Interviewer: Which surface does this nanobody cover? The target is a Chromatiaceae protein of the polyketide cyclase/dehydrase and lipid transport family.

Target: MIKAQASTLIRRPPAPVFEFVADNFHRNYPRWSPEVKQFQVLSEGAIRTGWRARQVRVDVGRRTEATFRVSGYEPGRRLSFEGISRPFRVDYRFEPVHHHTRVTFTFELPRLELMWRPFERLIRATVQDSAERLVQNVKRLAEAELPAPDLRSPSGDALD

Starting binder: DVQLVESGGGLVQPGGSLRLSCAASGDTFSAYIMGWYRQAPGKQRELVATISGKGYTDYADSVKGRFTISRDNAKNTVYLQMNSLRPEDTAVYYCNALLQYGGVHFEMYWGQGTLVTVSS

In silico complex, binder last:
């Protein structure tokens, strides 16, 4: 099992951050993951458990396709996915920190093919680096797009 | 595709130093996690050190404090500075590159290796 987890503090209120990342995932995901070249919604209606999508990615010239479903949806708190075509799990968790939001991204590969097991430490480092990049991209976009909290306390509270 | 060519191996006395280089050919070097592995005669290949595209490093316990991995993304080169060498460091040293793509896919590339002999 390979698991990577990264967190960042997004200096924006939780409800708008959740809406941007989770409720509008289908619109915004390619913006923090620009390797996603096509994204197709396969379900009717709003994002909820059982909602399905297909993506085409091009990473360093390598084209791949994946189908996945929402495996968990907790309004304002959590969005998770699991792979249909290949086994993986992804989780986005949202926690209020004063007037801001801590976003925690978790990626899991439940099974590592036998050929890769001697290289698990290197693979774990690679997957962790990707998770760190993802949360920083989400932070950058959310802080550029969303309004800052109007009721933010002066000095001191900004040093979280 | 990435091609990796190591250099800098040789014969060195115990307590000495050596610097290995690994030149990568390709236009996306910064996307790869780079590593050094070594294989002593009759033993399995073992991880020595890794360095991420952003420069985060990790080391095997047996080399911590003695070896330093670094990279120069502008030159597509990764280095292994080996200090305080011991006879047990004698091995063929291999440069390695790992790419993750499509979230769940991996490709790995190896150099041909460079021999390091620490003679007593």
């Amino acid at each position: 099992m390979i698991k990577a987890q990264a967190s960042t503090l997004i200096r924006r209120p939780p409800a708008p951050v959740f809406e941007f990342v989770a409720d509008n995932f289908h619109r915004n995901y390619p913006r923090w993951s620009p390797e996603v070249k096509q994204f197709q919604v396969l379900s009717e209606g709003a994002i909820r458990t059982g909602w399905r999508a297909r993506q085409v990615r091009v990473d360093v010239g390598r084209r791949t396709e994946a189908t996945f479903r929402v495996s968990g949806y907790e309004p304002g708190r959590r969005l998770s996915f699991e792979g249909i075509s290949r086994p993986f799990r992804v989780d986005y968790r949202f926690e209020p920190v004063h007037h801001h939001t801590r976003v925690t991204f978790t990626f899991e590969l439940p099974r590592l093919e036998l050929m890769w097991r001697p290289f698990e430490r290197l693979i774990r480092a690679t997957v962790q680096d990707s998770a760190e990049r993802l949360v920083q991209n989400v932070k950058r976009l959310a802080e550029a797009e969303l309004p800052a909290p109007d009721l933010r306390s002066p000095s001191g509270d900004a040093l979280d | 595709d990435v091609q990796l060519v190591e250099s800098g191996g040789g014969l060195v006395q115990p307590g000495g130093s050596l610097r290995l280089s690994c030149a990568a050919s390709g236009d996306t070097f910064s996307a790869y996690i780079m590593g050094w592995y070594r294989q002593a005669p009759g033993k399995q290949r073992e991880l020595v050190a890794t360095i991420s595209g952003k420069g985060y490093t990790d080391y095997a316990d047996s080399v911590k404090g003695r070896f330093t991995i670094s990279r120069d993304n502008a030159k597509n080169t990764v280095y292994l500075q080996m200090n305080s060498l011991r006879p047990e460091d004698t091995a063929v040293y291999y440069c390695n590159a790992l790419l993750q793509y499509g979230g769940v896919h991996f490709e790995m590339y190896w150099g041909q290796g460079t021999l390091v002999t620490v003679s007593s």

Designer: It covers a largely hydrophobic helical face and neighbouring strands and loops dotted with charges. All structures and binding effects here are computed, not measured. Numbering runs sequentially along each chain, without an antibody scheme. Each change is made in the binder and compared with the reference, the best design so far.

Interviewer: Binder Val104, in CDR3, rests against the target's Arg86, Phe88 and Leu109. Is V104T better or worse?

Designer: Neither; predicted binding is about the same. Threonine keeps the Phe88 and Leu109 contacts and hydrogen-bonds to Arg86, perhaps offsetting the cost of burying a hydroxyl. Valine stays.

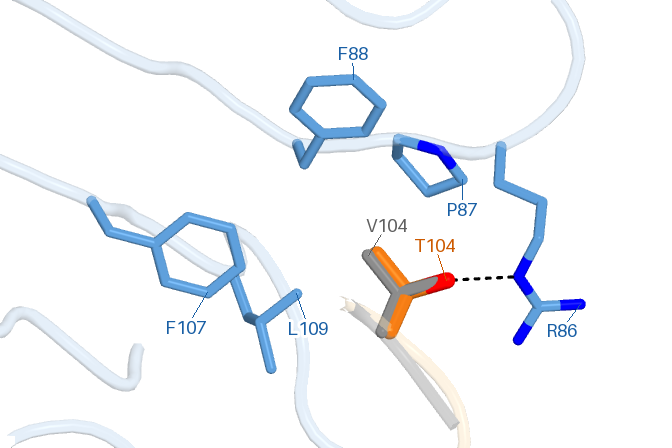
V104T beside target Arg86, Phe88 and Leu109, with the old side chain gray, the new one orange and target residues blue. Throughout, dashed lines are the polar contacts of just the one model drawn; the text follows the consensus of the predictions, so the two can differ.

Interviewer: Nearby, Phe106 touches the target's Leu109, Trp116, Ile123 and Val127. Would F106L give me a better binder?

Designer: No, a worse one in the predictions. Leucine reaches only Trp116 and Ile123, probably too small to span the patch.

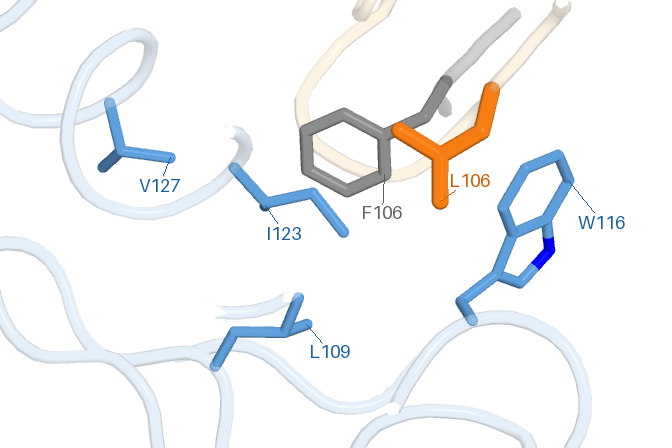
F106L with target Leu109, Trp116, Ile123 and Val127.

Interviewer: CDR3's Tyr101 lies against target Asp59, Arg62 and Thr64. Tighter or looser after Y101S?

Designer: Looser, as modelled. Serine keeps only Asp59, and binder Leu99 loses Arg62. Binder Ile33 gains contacts, but they apparently cannot replace the ring's broad surface.

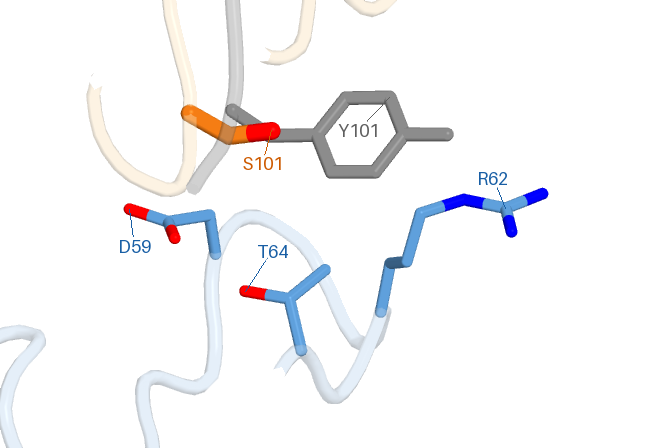
Y101S with target Asp59, Arg62 and Thr64.

Interviewer: Met108, also in CDR3, meets target Trp116 and Phe119. Does M108W raise binding?

Designer: It lowers predicted binding. Tryptophan keeps Trp116 but trades Phe119 for Met115. Flexible methionine probably fits those aromatics better than a rigid double ring.

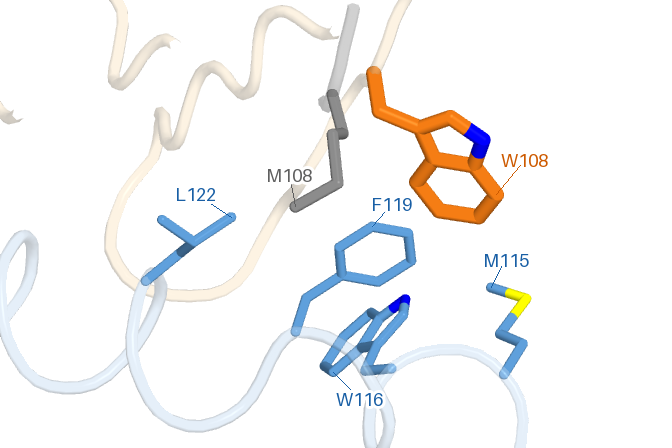
M108W with target Met115, Trp116, Phe119 and Leu122.

Interviewer: CDR3's Leu98 nestles among target Trp116, Leu122, Ile123 and Thr126. Does L98V bind less well?

Designer: No, it is expected to bind just as well. Valine touches Trp116 and Phe119 instead, suggesting some latitude for hydrophobic side chains. The reference keeps leucine.

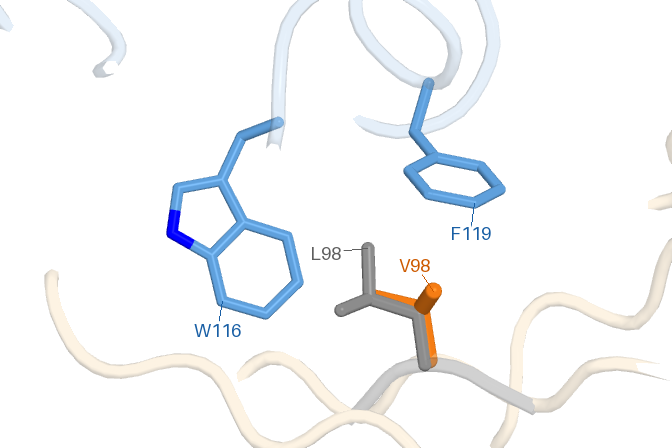
L98V near target Trp116 and Phe119, with the old binder overlaid on the new pose.

Interviewer: Thr28, in CDR1, grazes target Val60. Could T28V cost some grip?

Designer: No, the predicted grip tightens. Valine settles against Val60, where a methyl likely suits a hydrophobic neighbour better than a hydroxyl does. This becomes the reference.

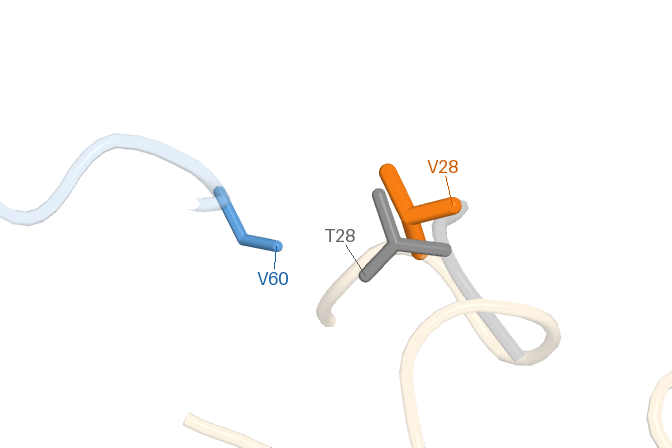
T28V with target Val60.

Interviewer: Back to Phe106, on the patch from target Leu109 to Val127. Is F106M better or worse?

Designer: Far worse, by prediction. Methionine holds Trp116 and Ile123 and adds Leu112, but loses Leu109 and Val127, as leucine did. Elsewhere, binder Asp27 loses a salt bridge to Arg62, Leu47 its contact with Arg121, and Gln100 its hydrogen bond to Ser130. The ring may steady the wider interface.

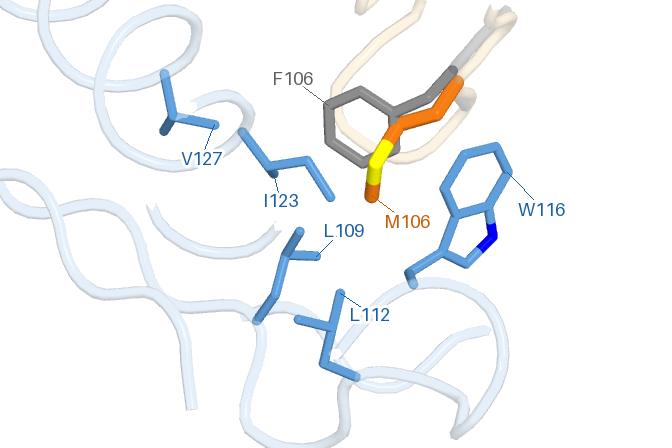
F106M with target Leu109, Leu112, Trp116, Ile123 and Val127.

Interviewer: CDR1's Ile33 touches Leu122 and Thr126 on the target helix. Would I33V improve the binder?

Designer: Yes, it is predicted to. Valine keeps both and adds Ala125, while binder Lys54 reaches Asp129. The shorter side chain may let the helix sit closer. The reference now carries T28V and I33V.

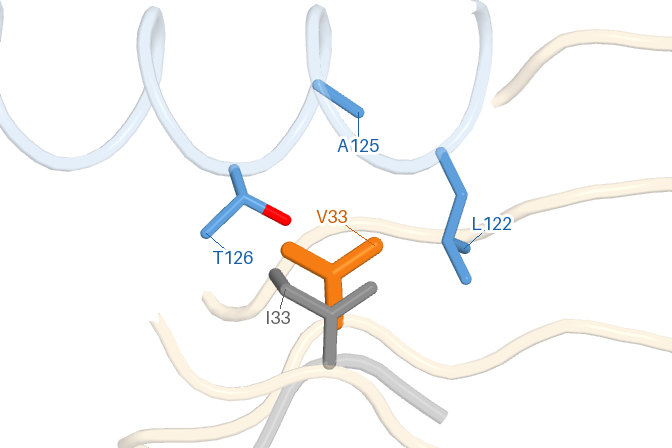
I33V with target Leu122, Ala125 and Thr126.

Interviewer: Tyr101 still covers target Asp59, Arg62 and Thr64. Tighter or looser with Y101L?

Designer: Computed binding is looser. Leucine misses Thr64, and binder Asp27, Tyr32 and Leu99 all lose Arg62. Together with serine, this suggests the ring helps position that arginine.

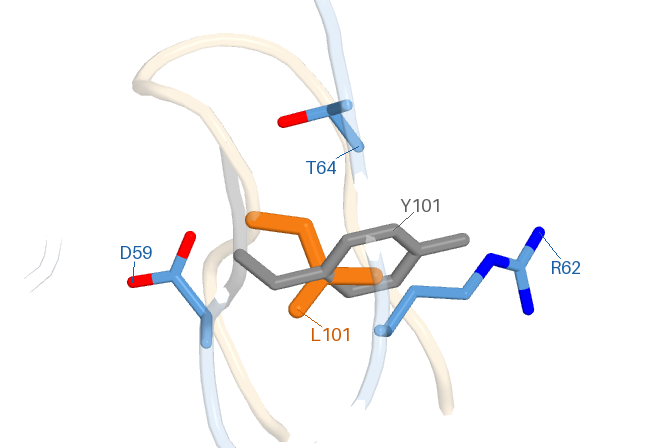
Y101L with target Asp59, Arg62 and Thr64.

Interviewer: Gly53, in CDR2, only brushes target Asp129. Does G53Y raise binding?

Designer: Predicted binding is flat. Tyrosine merely skims Asp129 and Arg133. Gains and losses elsewhere may cancel: binder Ser30 gains a backbone hydrogen bond to Arg133, for instance, while Ser52 loses its bond to Asp129.

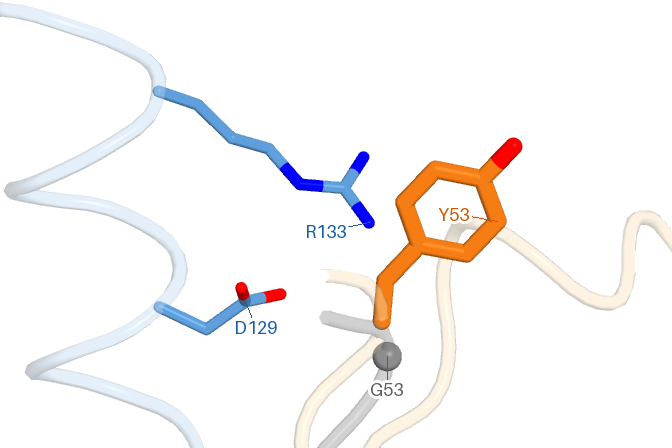
G53Y with target Asp129 and Arg133.

Interviewer: At that same glycine beside target Asp129, does G53L bind less well?

Designer: No, just as well in the model. Residue 53 now leans on Asp129 and makes a backbone hydrogen bond to it. The site seems to have room for bulk without rewarding it, and glycine remains.

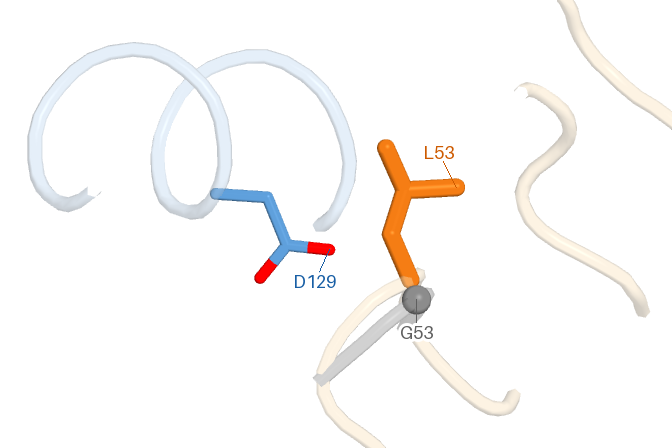
G53L with target Asp129.

Interviewer: CDR2's Tyr59 hydrogen-bonds through its backbone to target Arg121. Could Y59E loosen the grip?

Designer: The predicted grip stays as before. The bond survives and glutamate adds no salt bridge, so the side chain probably matters little. The reference is unchanged.

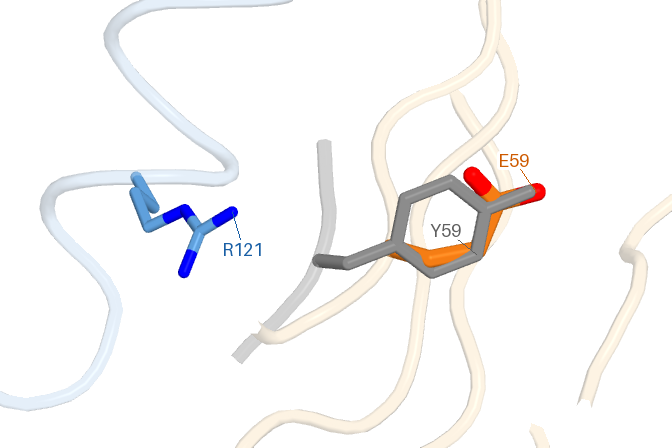
Y59E with target Arg121.

Interviewer: Ser52, in CDR2, touches and hydrogen-bonds to target Asp129. Is S52N better or worse?

Designer: Predicted binding drops sharply. Asparagine still bonds to Asp129, but binder Val33 loses Ala125, Leu98 loses Trp116, and Tyr32 loses Arg62. The larger group may push the binder out of position.

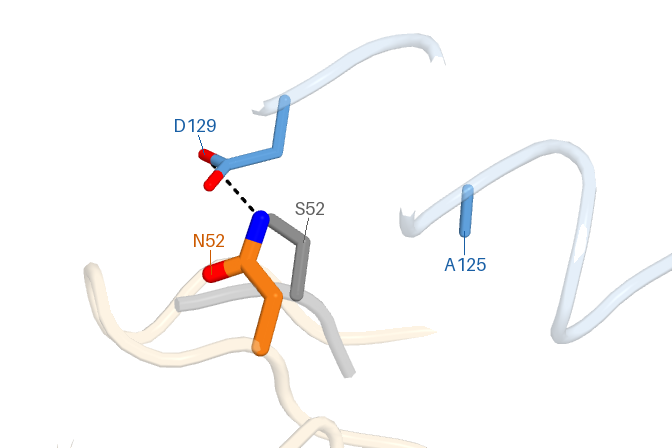
S52N with target Ala125 and Asp129.

Interviewer: CDR1's Gly35 scarcely reaches target Leu122. Would G35M make a better binder?

Designer: No, a much worse one, as computed. Methionine contacts Leu122, but binder Thr50 loses that residue and Lys54 loses Asp129. It likely crowds a space the helix needs.

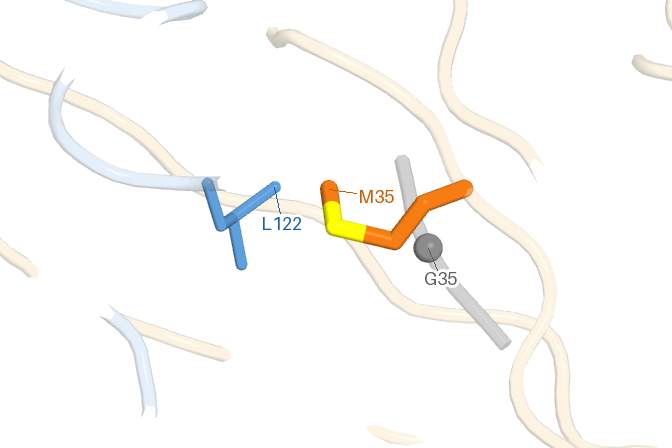
G35M with target Leu122.

Interviewer: Leu98 sits among target Trp116, Leu122, Ile123 and Thr126. Tighter or looser after L98E?

Designer: Much looser, the prediction says. No reliable bound arrangement emerges, so I can't describe new contacts. Burying a charge among those hydrophobic residues is probably costly.

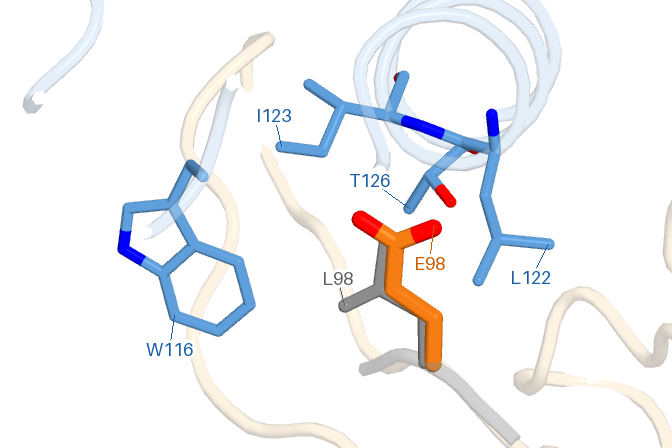
L98E overlaid on the earlier design's pose, with target Trp116, Leu122, Ile123 and Thr126.

Interviewer: Val33 touches target Leu122, Ala125 and Thr126. Does V33F raise binding?

Designer: It greatly lowers predicted binding. Phenylalanine keeps those contacts and adds Asp129, but binder Ser52 and Lys54 lose their hold on Asp129, and Leu98 loses Trp116. Since valine also beats isoleucine, space here seems limited.

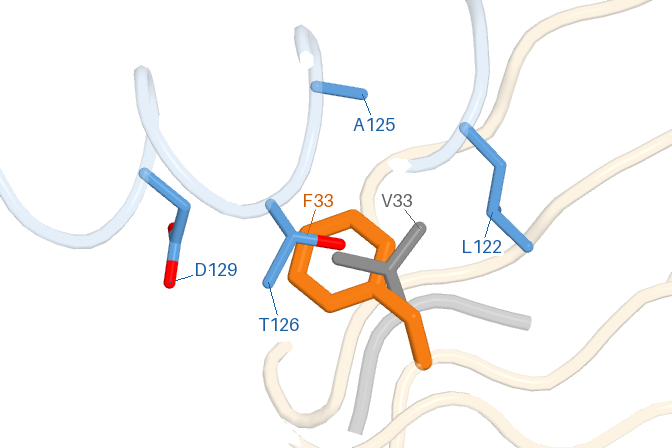
V33F with target Leu122, Ala125, Thr126 and Asp129.

Interviewer: Take Leu98 again, against target Trp116 and its helical neighbours. Does L98D bind less well?

Designer: Yes, far less well by prediction, and the model cannot place it with confidence. Aspartate is close to leucine in size, and smaller valine is tolerated, so charge is the likely problem.

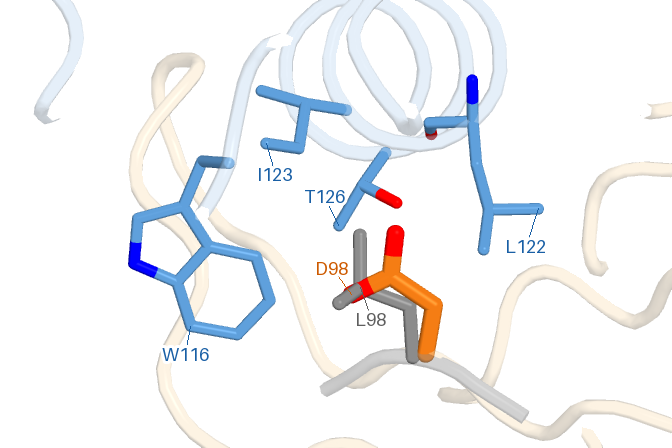
L98D overlaid on the earlier design's pose, with target Trp116, Leu122, Ile123 and Thr126.

Interviewer: Val104 still rests on target Arg86, Phe88 and Leu109. Could V104T cost this reference some grip?

Designer: No, the modelled grip tightens, and threonine is kept. It touches all three and hydrogen-bonds to Arg86 through backbone and side chain, while binder Lys54 gains a salt bridge to Glu132. The same change is neutral in the starting design, so its benefit may depend on T28V, I33V or both. The local contacts, being so similar, don't explain the difference.

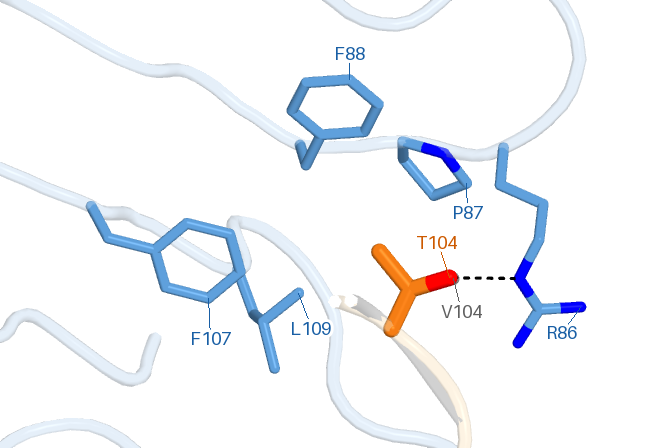
V104T with target Arg86, Phe88 and Leu109.

Interviewer: Which design is best overall?

Designer: The one combining T28V, I33V and V104T, predicted to bind far better than the start.

Final binder: DVQLVESGGGLVQPGGSLRLSCAASGDVFSAYVMGWYRQAPGKQRELVATISGKGYTDYADSVKGRFTISRDNAKNTVYLQMNSLRPEDTAVYYCNALLQYGGTHFEMYWGQGTLVTVSS

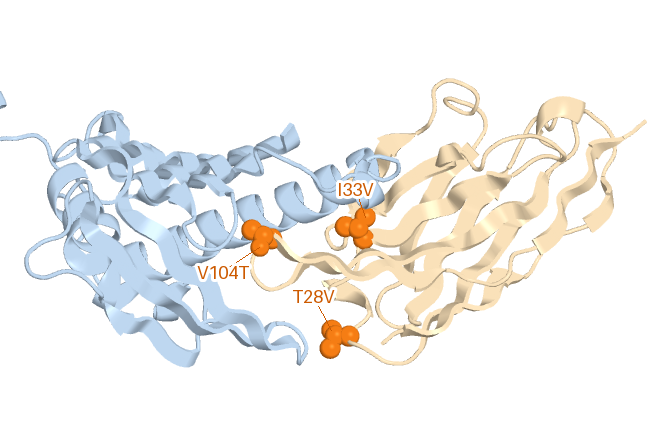
The final complex, with the target pale blue, the binder pale orange and the changed side chains as orange spheres.

Interviewer: What does this target want from a binder?

Designer: The predictions favor hydrophobic CDR3 side chains against the helical face: phenylalanine at 106, methionine at 108, and leucine or valine at 98. The binder's framework residues Tyr37 and Trp110 also cover target Phe119.

Around that core, they favor tyrosine at 101 beside target Arg62, and threonine at 104 beside Arg86 once the other changes are present. Binder Asp27 and Glu107 pair with Arg62, and Asp58 with Arg121, though these pairs are untested. Valine is favored at 28, although its Val60 contact is not evident in the final model.

Facing target Leu122 to Asp129, small residues do best: valine at 33, glycine at 35 and serine at 52. Positions 53 and 59 tolerate the changes tried, without gain. The predictions argue against acids at 98, giving up the rings at 101 or 106, and extra bulk at 33, 35, 52 or 108.